A binder for this site on a DUF1877 domain-containing protein from Flavobacteriaceae faces a mixed chemical problem. The surface consists largely of loops, where acidic side chains, hydrophobic groups and exposed backbone all need suitable partners. All structures and outcomes here are computed predictions, plausible but untested by experiment.

Target sequence: MSQSVNLYQISKKNFEEFSNNHESFDFNFSENNSSIFDQNFEGLLYLFSTYYDQQLPESLEKLFFPKDFIGKDIDFNEIDFDNIEDFPESTSISFINPTTISEVNTFLHTIENDKILASYNADDFNLNNIYPGVWHNDESEDQAFNKRHLAEGLQLLKETISQASNNENYILFFGN

Starting binder: SMEYVGSYRRRNFKAYIYEDEDEDGDEIYIVVVKDKDNNVVKVFRVPTRKKAQLYSRLYVRKLEAELAQ

Predicted starting complex, target first:
């Protein structure tokens, strides 16, 4: 079983509808509104972090560590983490707004993909337990968790952010 | 024996989600939460992957909120 992150694009109008009635909103997932990062989203974060010497630019911090969320969330102070028998379910969803997306898009256009990807080091990724912890350098067509897998993720990220910026959409984060 | 099946990372804390088997052979999920210095700060044992993901998110977000204060 695998962990994937979906960057879901939603219009301003539909975001307002979702925020006002988040329990009954129908997301209607499709290829046009969903960008799925198949087990490589933490790898992208680490790649950027390594390139910037652990001083992640603010625009990328906003992308990878969104502070805003919508939906009901549980008050952390009311949770007894030592007694989890009746633990309530939480369904909050993190998001970034169109202004942040535009800022991120502008920043991503300044990046040369090959320079970022040159920070890839499989042994370093695995030593730091970057999910899924099985990084390597075999670029054979049937292999994942290599430099090409991150290159595909980086391109998908740029395309997703560019499309969302052009349409003035929000992005919701599913699976993260 | 344990399989690394997920993670939840924020600025200062990361949860590691493992799948294992209990003494009866049933699936169990182990969540290990670590700080930036790789110190274990919490371990959960839960019966389902869904609970492992939920507890990882809630506990890491709790720690991040406490650190930000």
């Amino acid at each position: 079983m695998s962990q994937s992150v979906n960057l879901y694009q939603i219009s301003k109008k539909n975001f307002e509808e979702f925020s006002n009635n988040h329990e009954s909103f129908d997301f209607n997932f499709s290829e046009n509104n969903s960008s799925i990062f198949d087990q490589n989203f933490e790898g992208l974060l680490y790649l950027f972090s390594t390139y910037y010497d652990q001083q992640l630019p603010e625009s990328l911090e906003k992308l990878f560590f969104p502070k805003d969320f919508i939906g009901k969330d549980i008050d952390f102070n009311e949770i007894d983490f030592d007694n989890i028998e009746d633990f309530p379910e939480s369904t909050s969803i993190s998001f970034i707004n169109p202004t942040t997306i535009s800022e991120v898009n502008t920043f991503l256009h300044t990046i040369e993909n090959d320079k970022i990807l040159a920070s890839y080091n499989a042994d370093d990724f695995n030593l730091n337990n970057i999910y899924p912890g099985v990084w390597h350098n075999d670029e054979s067509e049937d292999q994942a968790f290599n430099k090409r897998h991150l290159a595909e993720g980086l391109q998908l990220l740029k395309e997703t952010i560019s499309q969302a910026s052009n349409n003035e959409n929000y992005i919701l984060f599913f699976g993260n | 024996s344990m399989e690394y099946v997920g993670s939840y990372r924020r600025r200062n804390f990361k949860a590691y989600i493992y799948e294992d088997e209990d003494e009866d052979g049933d699936e169990i999920y182990i969540v290990v939460v670590k700080d930036k210095d790789n110190n274990v700060v919490k371990v959960f044992r839960v019966p389902t992957r869904k609970k492992a993901q939920l507890y990882s998110r809630l506990y890491v977000r709790k720690l991040e909120a406490e650190l930000a204060q």

Each mutant is made from, and compared with, the incumbent, the best design so far. Residues belong to the binder unless marked as the target's.

## Mutant 1

Gly6, in strand 1, grazes target Gln3 and Tyr131. What does Gly6Val do?

Result: It is predicted to be deleterious and is dropped. No reliable binding pose emerges, perhaps because branched valine crowds the strand away from the target.

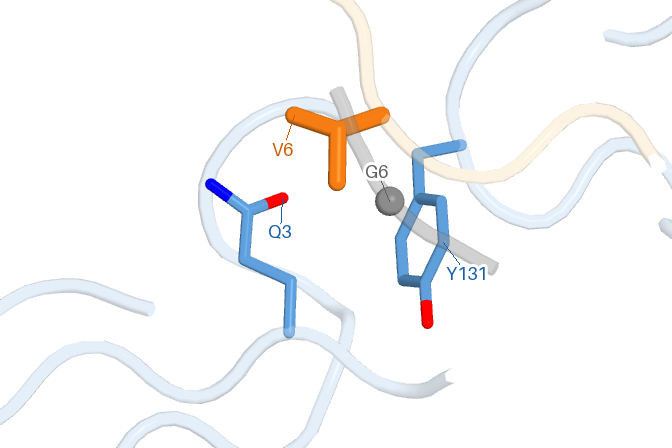
Gly6Val beside target Gln3 and Tyr131, with the old side chain gray, the new one orange and target residues blue. Only one of the repeated predictions is pictured each time, with dashes for its possible hydrogen bonds; a bond that most other predictions lack is treated as absent in the text.

## Mutant 2

Tyr4, in strand 1, hydrogen-bonds to the backbone of target Asn129 and rests against target Tyr131 and Pro132. How does Tyr4Gln fare?

Result: Predicted affinity is lower, so tyrosine stays. The binder's placement becomes uncertain, suggesting that glutamine's hydrogen-bonding ability cannot replace aromatic packing.

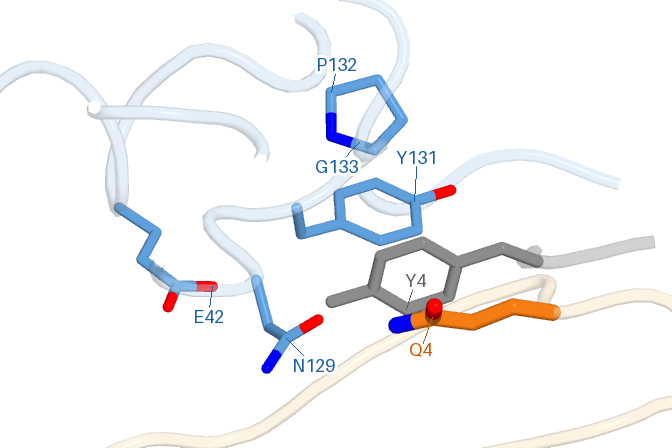
Tyr4Gln with target Asn129, Tyr131 and Pro132.

## Mutant 3

Val46, in strand 4, brushes target Ile84, while Arg49, in the helix, lies against target Met1. What follows from Val46Leu with Arg49Phe?

Result: This better predicted binder becomes the incumbent. Leu46 packs against target Ile84, and Phe49 and Val5 against target Met1. Arg10 reaches target Phe65, while contacts with target Ser90 and Ser92 lapse. Improved hydrophobic packing is a likely cause, but neither substitution can be credited alone.

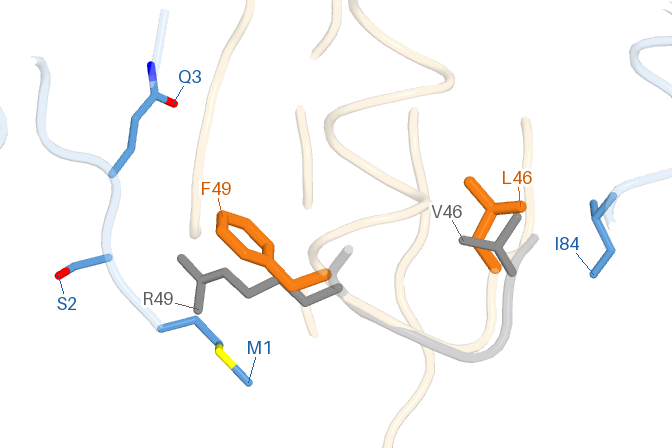
Val46Leu and Arg49Phe with target Met1, Gln3 and Ile84.

## Mutant 4

In the new incumbent, Gly6 still skims target Gln3 and Tyr131. How does Gly6Val behave in this background?

Result: The calculation strongly disfavors it, and glycine remains. Again the complex cannot be modelled with confidence, consistent with too little room for valine.

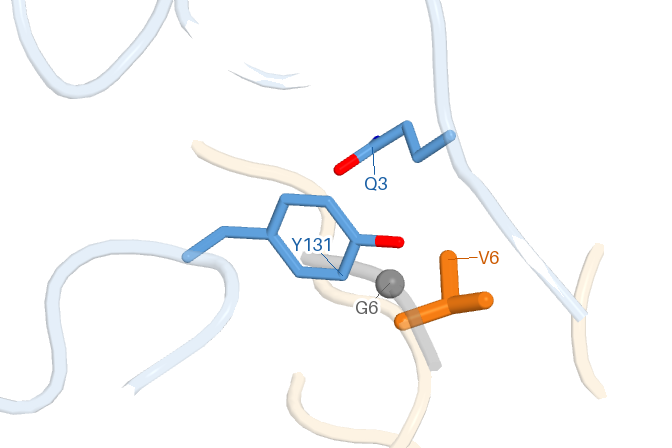
Gly6Val near target Gln3 and Tyr131.

## Mutant 5

Gly6Ala adds a methyl group at that same light contact with target Gln3 and Tyr131. What is its effect?

Result: It is predicted to be neutral and is not adopted. Ala6 nestles against target Gln3, so the space apparently admits a methyl group, though not valine.

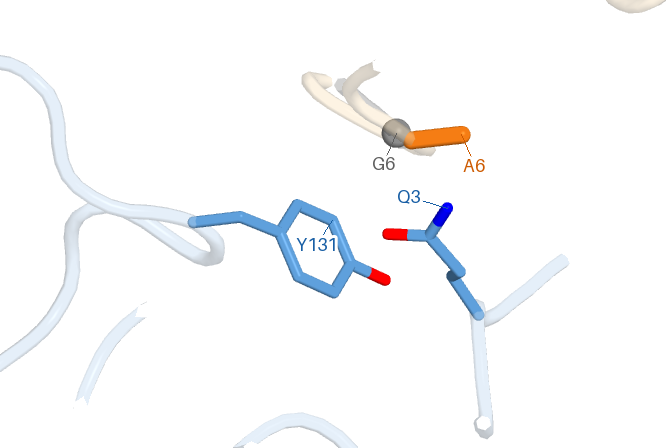
Gly6Ala near target Gln3 and Tyr131.

## Mutant 6

Tyr4 engages target Asn129, Tyr131 and Pro132, while helical Leu58 sits among target Ile74, Phe76, Phe81 and Phe87. What do Tyr4Asp and Leu58Trp do together?

Result: The pair is far inferior by the score and is discarded. No dependable pose is found. Aspartate may forfeit ring packing and tryptophan may overfill the hydrophobic cluster, but their effects cannot be separated.

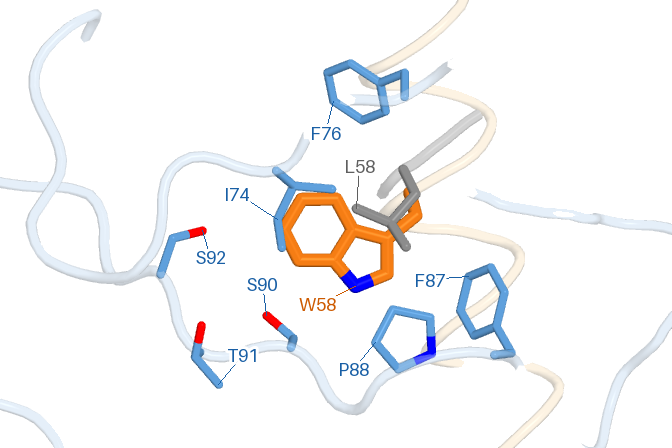
Leu58Trp among target Ile74, Phe76 and Phe87.

## Mutant 7

Pro47, in a loop, leans on target Ile84. How does Pro47Tyr compare?

Result: Predicted affinity is about the same, and proline stays. Tyr47 makes no lasting target contact, while Arg61 regains a hydrogen bond to target Ser92. The proline contact seems dispensable.

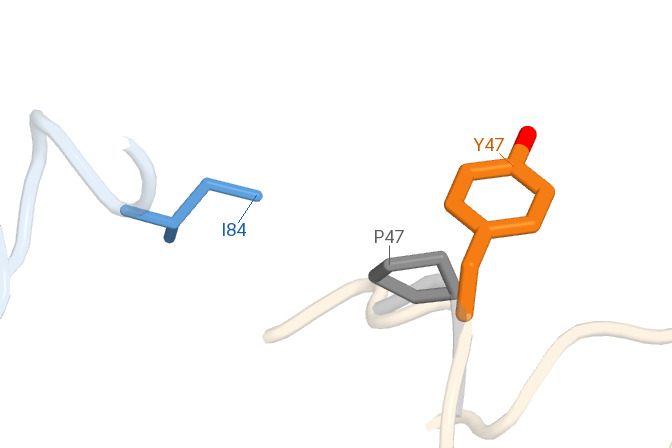
Pro47Tyr with target Ile84.

## Mutant 8

Tyr16, in strand 2, lies against target Asn129. What does Tyr16Leu bring?

Result: It is predicted to be strongly beneficial and is carried forward. Leu16 keeps the contact. Lys14 loses its bonds to target Glu42 and the target Asn129 backbone, while Arg9 gains packing against target Glu42 and Ile130 and a hydrogen bond to the target Asn128 backbone. The smaller side chain may let its neighbors settle better.

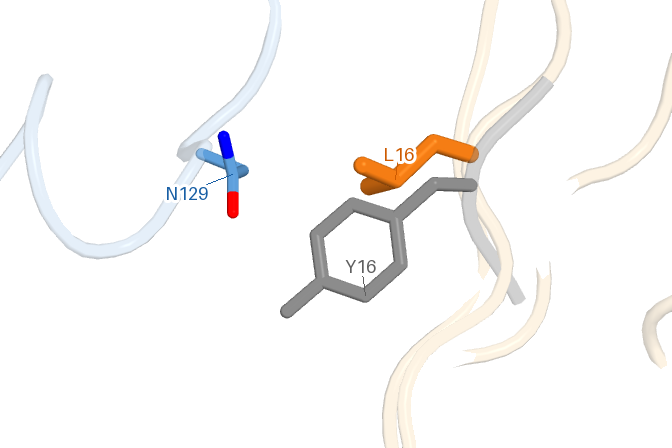
Tyr16Leu beside target Asn129.

## Mutant 9

Ser7, in strand 1, hydrogen-bonds to target Glu42 and, through the backbone, to target Gln3. What happens with Ser7Thr?

Result: Predicted affinity is much lower, so serine is retained. Thr7 preserves both bonds and presses against target Glu42 and Tyr131, but Val5 loses its backbone pairing with target Gln3. The extra methyl probably displaces the strand.

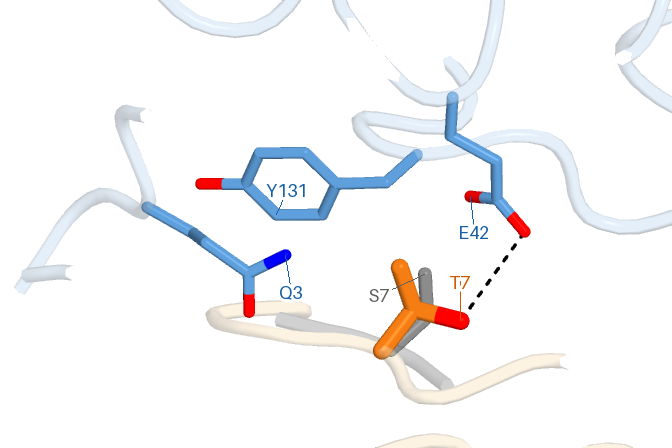
Ser7Thr with target Gln3, Glu42 and Tyr131.

## Mutant 10

Phe49, in the helix, rests on target Met1. How does Phe49Val fare?

Result: This much poorer predicted binder is rejected. Val49 has no stable target contact, and Val5 loses both its packing with target Met1 and its backbone bonds to target Gln3 and Tyr131. The large ring may hold the target's N-terminus in place for strand pairing.

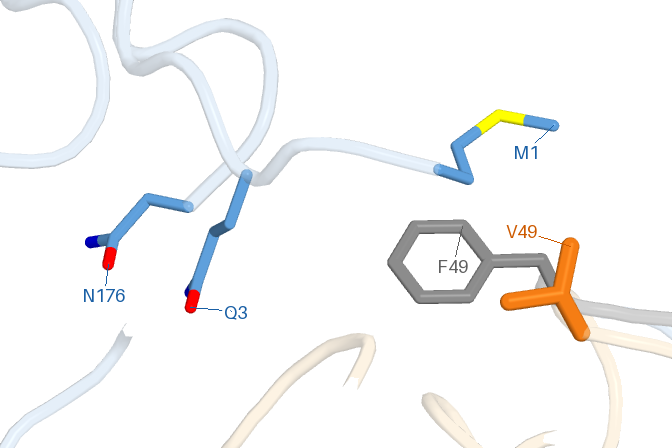
Phe49Val with target Met1, Gln3 and Asn176.

## Mutant 11

Val5, in strand 1, touches target Met1 and makes backbone hydrogen bonds to target Gln3 and Tyr131. What does Val5Trp do?

Result: It is heavily disfavored by the calculation, leaving the incumbent in place. Of those contacts, Trp5 keeps only the bond to target Tyr131. Its bulk likely disrupts the pairing, and new polar contacts from Arg11 and Lys51 do not compensate.

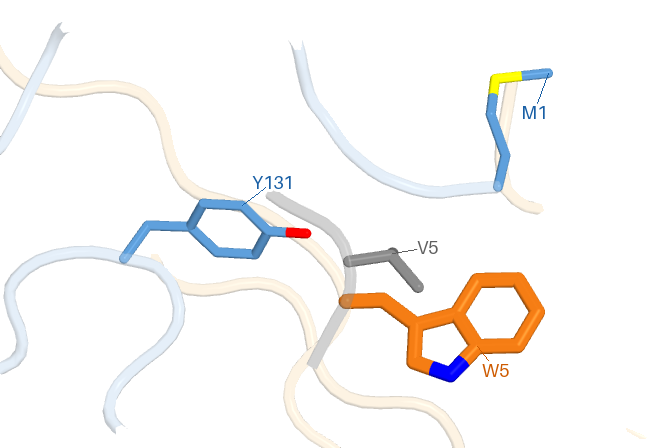
Val5Trp with target Met1 and Tyr131.

## Mutant 12

Helical Tyr55 packs against target Phe81 and Pro88 and hydrogen-bonds to the target Asp86 backbone. What is the effect of Tyr55Arg?

Result: The mutant is inferior by the score and is set aside. Arg55 contacts target Phe81 and Phe87, bonding to the former's backbone, but Val5 unpairs from target Gln3. A rigid ring may seat this target loop better than flexible arginine.

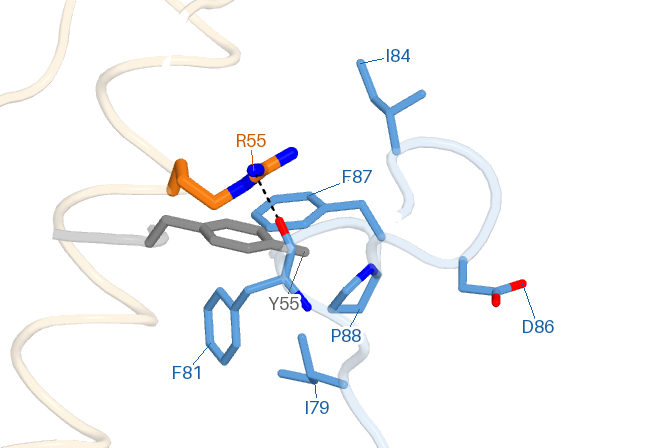
Tyr55Arg among target Phe81, Asp86, Phe87 and Pro88.

## Mutant 13

Lys14, in strand 2, hydrogen-bonds to target Asn129. How does Lys14Phe compare?

Result: The two are about level by the score, and lysine stays. Phe14 only brushes target Asn129, and contacts elsewhere are both gained and lost. The hydrogen bond appears nonessential.

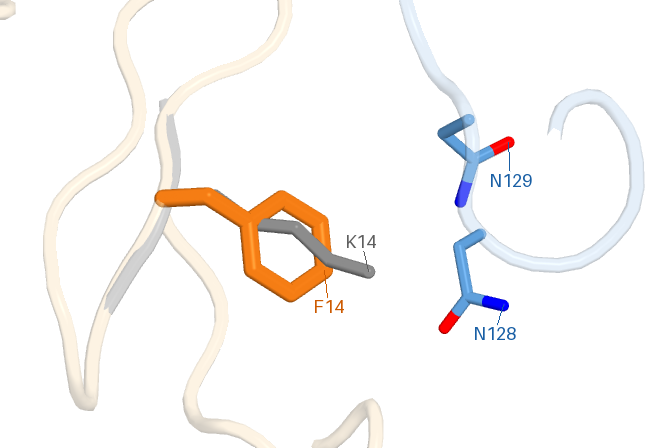
Lys14Phe near target Asn128 and Asn129.

## Mutant 14

Helical Arg61 forms a salt bridge with target Asp73 and lies against target Phe76. What follows from the charge reversal Arg61Glu?

Result: Predicted affinity is higher, making this the incumbent. Glu61 keeps the packing but loses the salt bridge. Among other shifts, Tyr8 reaches target Phe65, Lys42 bonds to the target Phe81 backbone, and Phe49 meets target Gln3. The local contacts do not explain the gain, which may be indirect.

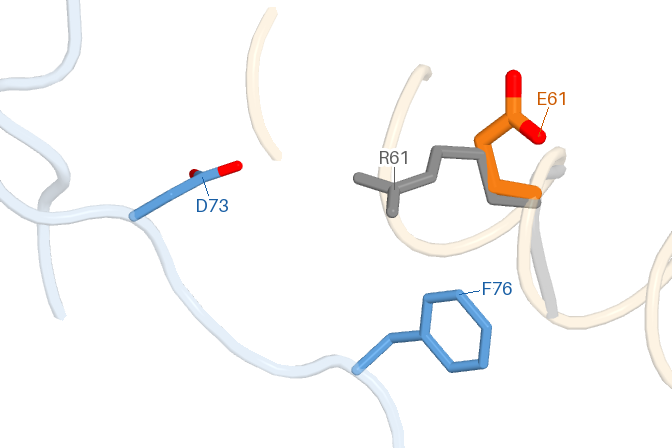
Arg61Glu with target Asp73 and Phe76.

## Mutant 15

Ser7 still hydrogen-bonds to target Gln3 and Glu42. What happens when Ser7Lys places a positive charge there?

Result: It is predicted to be severely deleterious and is dropped. The model finds no convincing pose. Lysine could in principle pair with target Glu42, but is probably too long for this space.

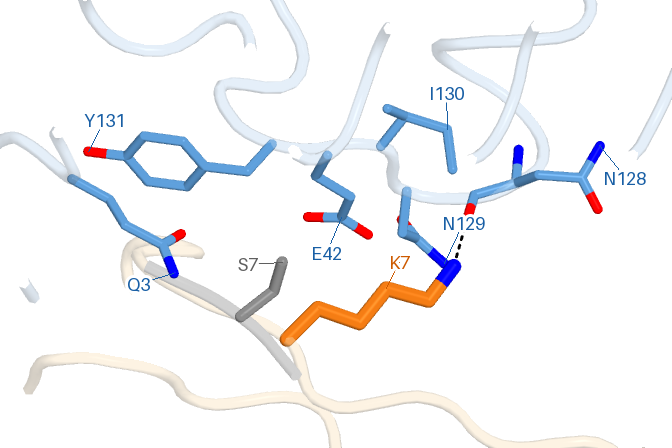
Ser7Lys with target Gln3, Glu42 and Tyr131.

## Mutant 16

Arg45, in strand 4, makes only glancing contact with target Phe87. What does Arg45Ile do?

Result: The calculation has no clear preference, so arginine remains. Ile45 is equally peripheral, which likely explains the indifference.

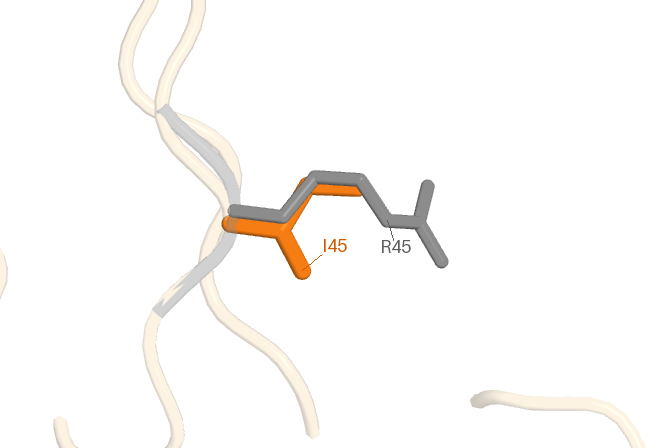
Arg45Ile, with no target residue near enough to be drawn.

## Mutant 17

Ala65, near the end of the helix, touches target Phe76. How does Ala65Val fare?

Result: Predicted affinity is essentially unchanged, and alanine is kept. Val65 meets the same ring, so the added bulk seems to offer nothing new.

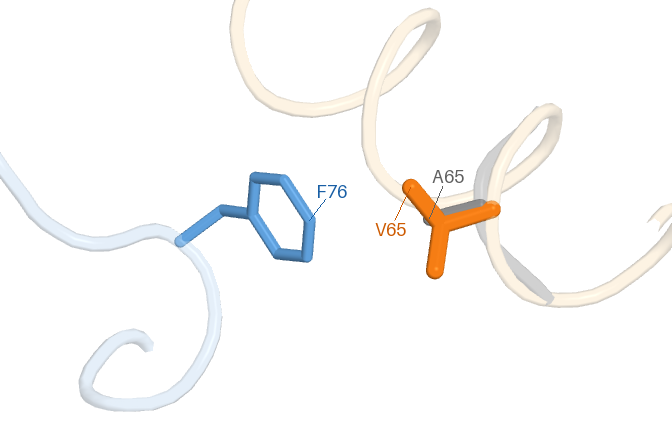
Ala65Val beside target Phe76.

## What the predictions favor

The best design overall is mutant 14, which carries Tyr16Leu, Val46Leu, Arg49Phe and Arg61Glu. It is a far better predicted binder than the start, with a confidently modelled interface.

Final binder: SMEYVGSYRRRNFKALIYEDEDEDGDEIYIVVVKDKDNNVVKVFRLPTFKKAQLYSRLYVEKLEAELAQ

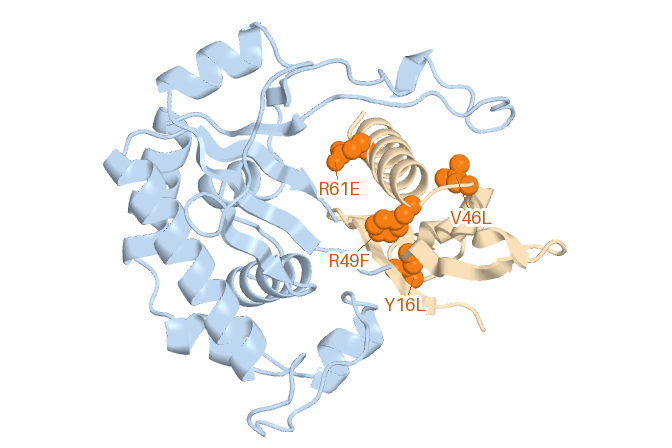
The final complex, with the target pale blue, the binder pale orange and side chains that differ from the start as orange spheres.

The predictions favor a first strand that lies close enough for backbone hydrogen bonds to target Gln3 and Tyr131. That strand does best with aromatic Tyr4, compact Val5, glycine or alanine at position 6, and a small hydroxyl at Ser7, which joins Arg9 in engaging target Glu42. Nearby, leucine is preferred to tyrosine at position 16, and phenylalanine to valine at position 49, against target Met1.

The target's hydrophobic patch around Phe76, Phe81 and Phe87 is met by aromatic and aliphatic side chains, including Phe44, Leu46, Tyr55, Leu58 and Tyr59. Lys42, Lys51 and Arg57 pair with surrounding target acids, yet position 61 favors glutamate over arginine, so counting salt bridges is a poor guide. Positions 14, 45, 47 and 65 tolerate the substitutions tried.

The calculations argue against tryptophan at position 5, valine at 6, and threonine or lysine at 7, all of which probably crowd the strand, and against giving up the rings at positions 4, 49 and 55.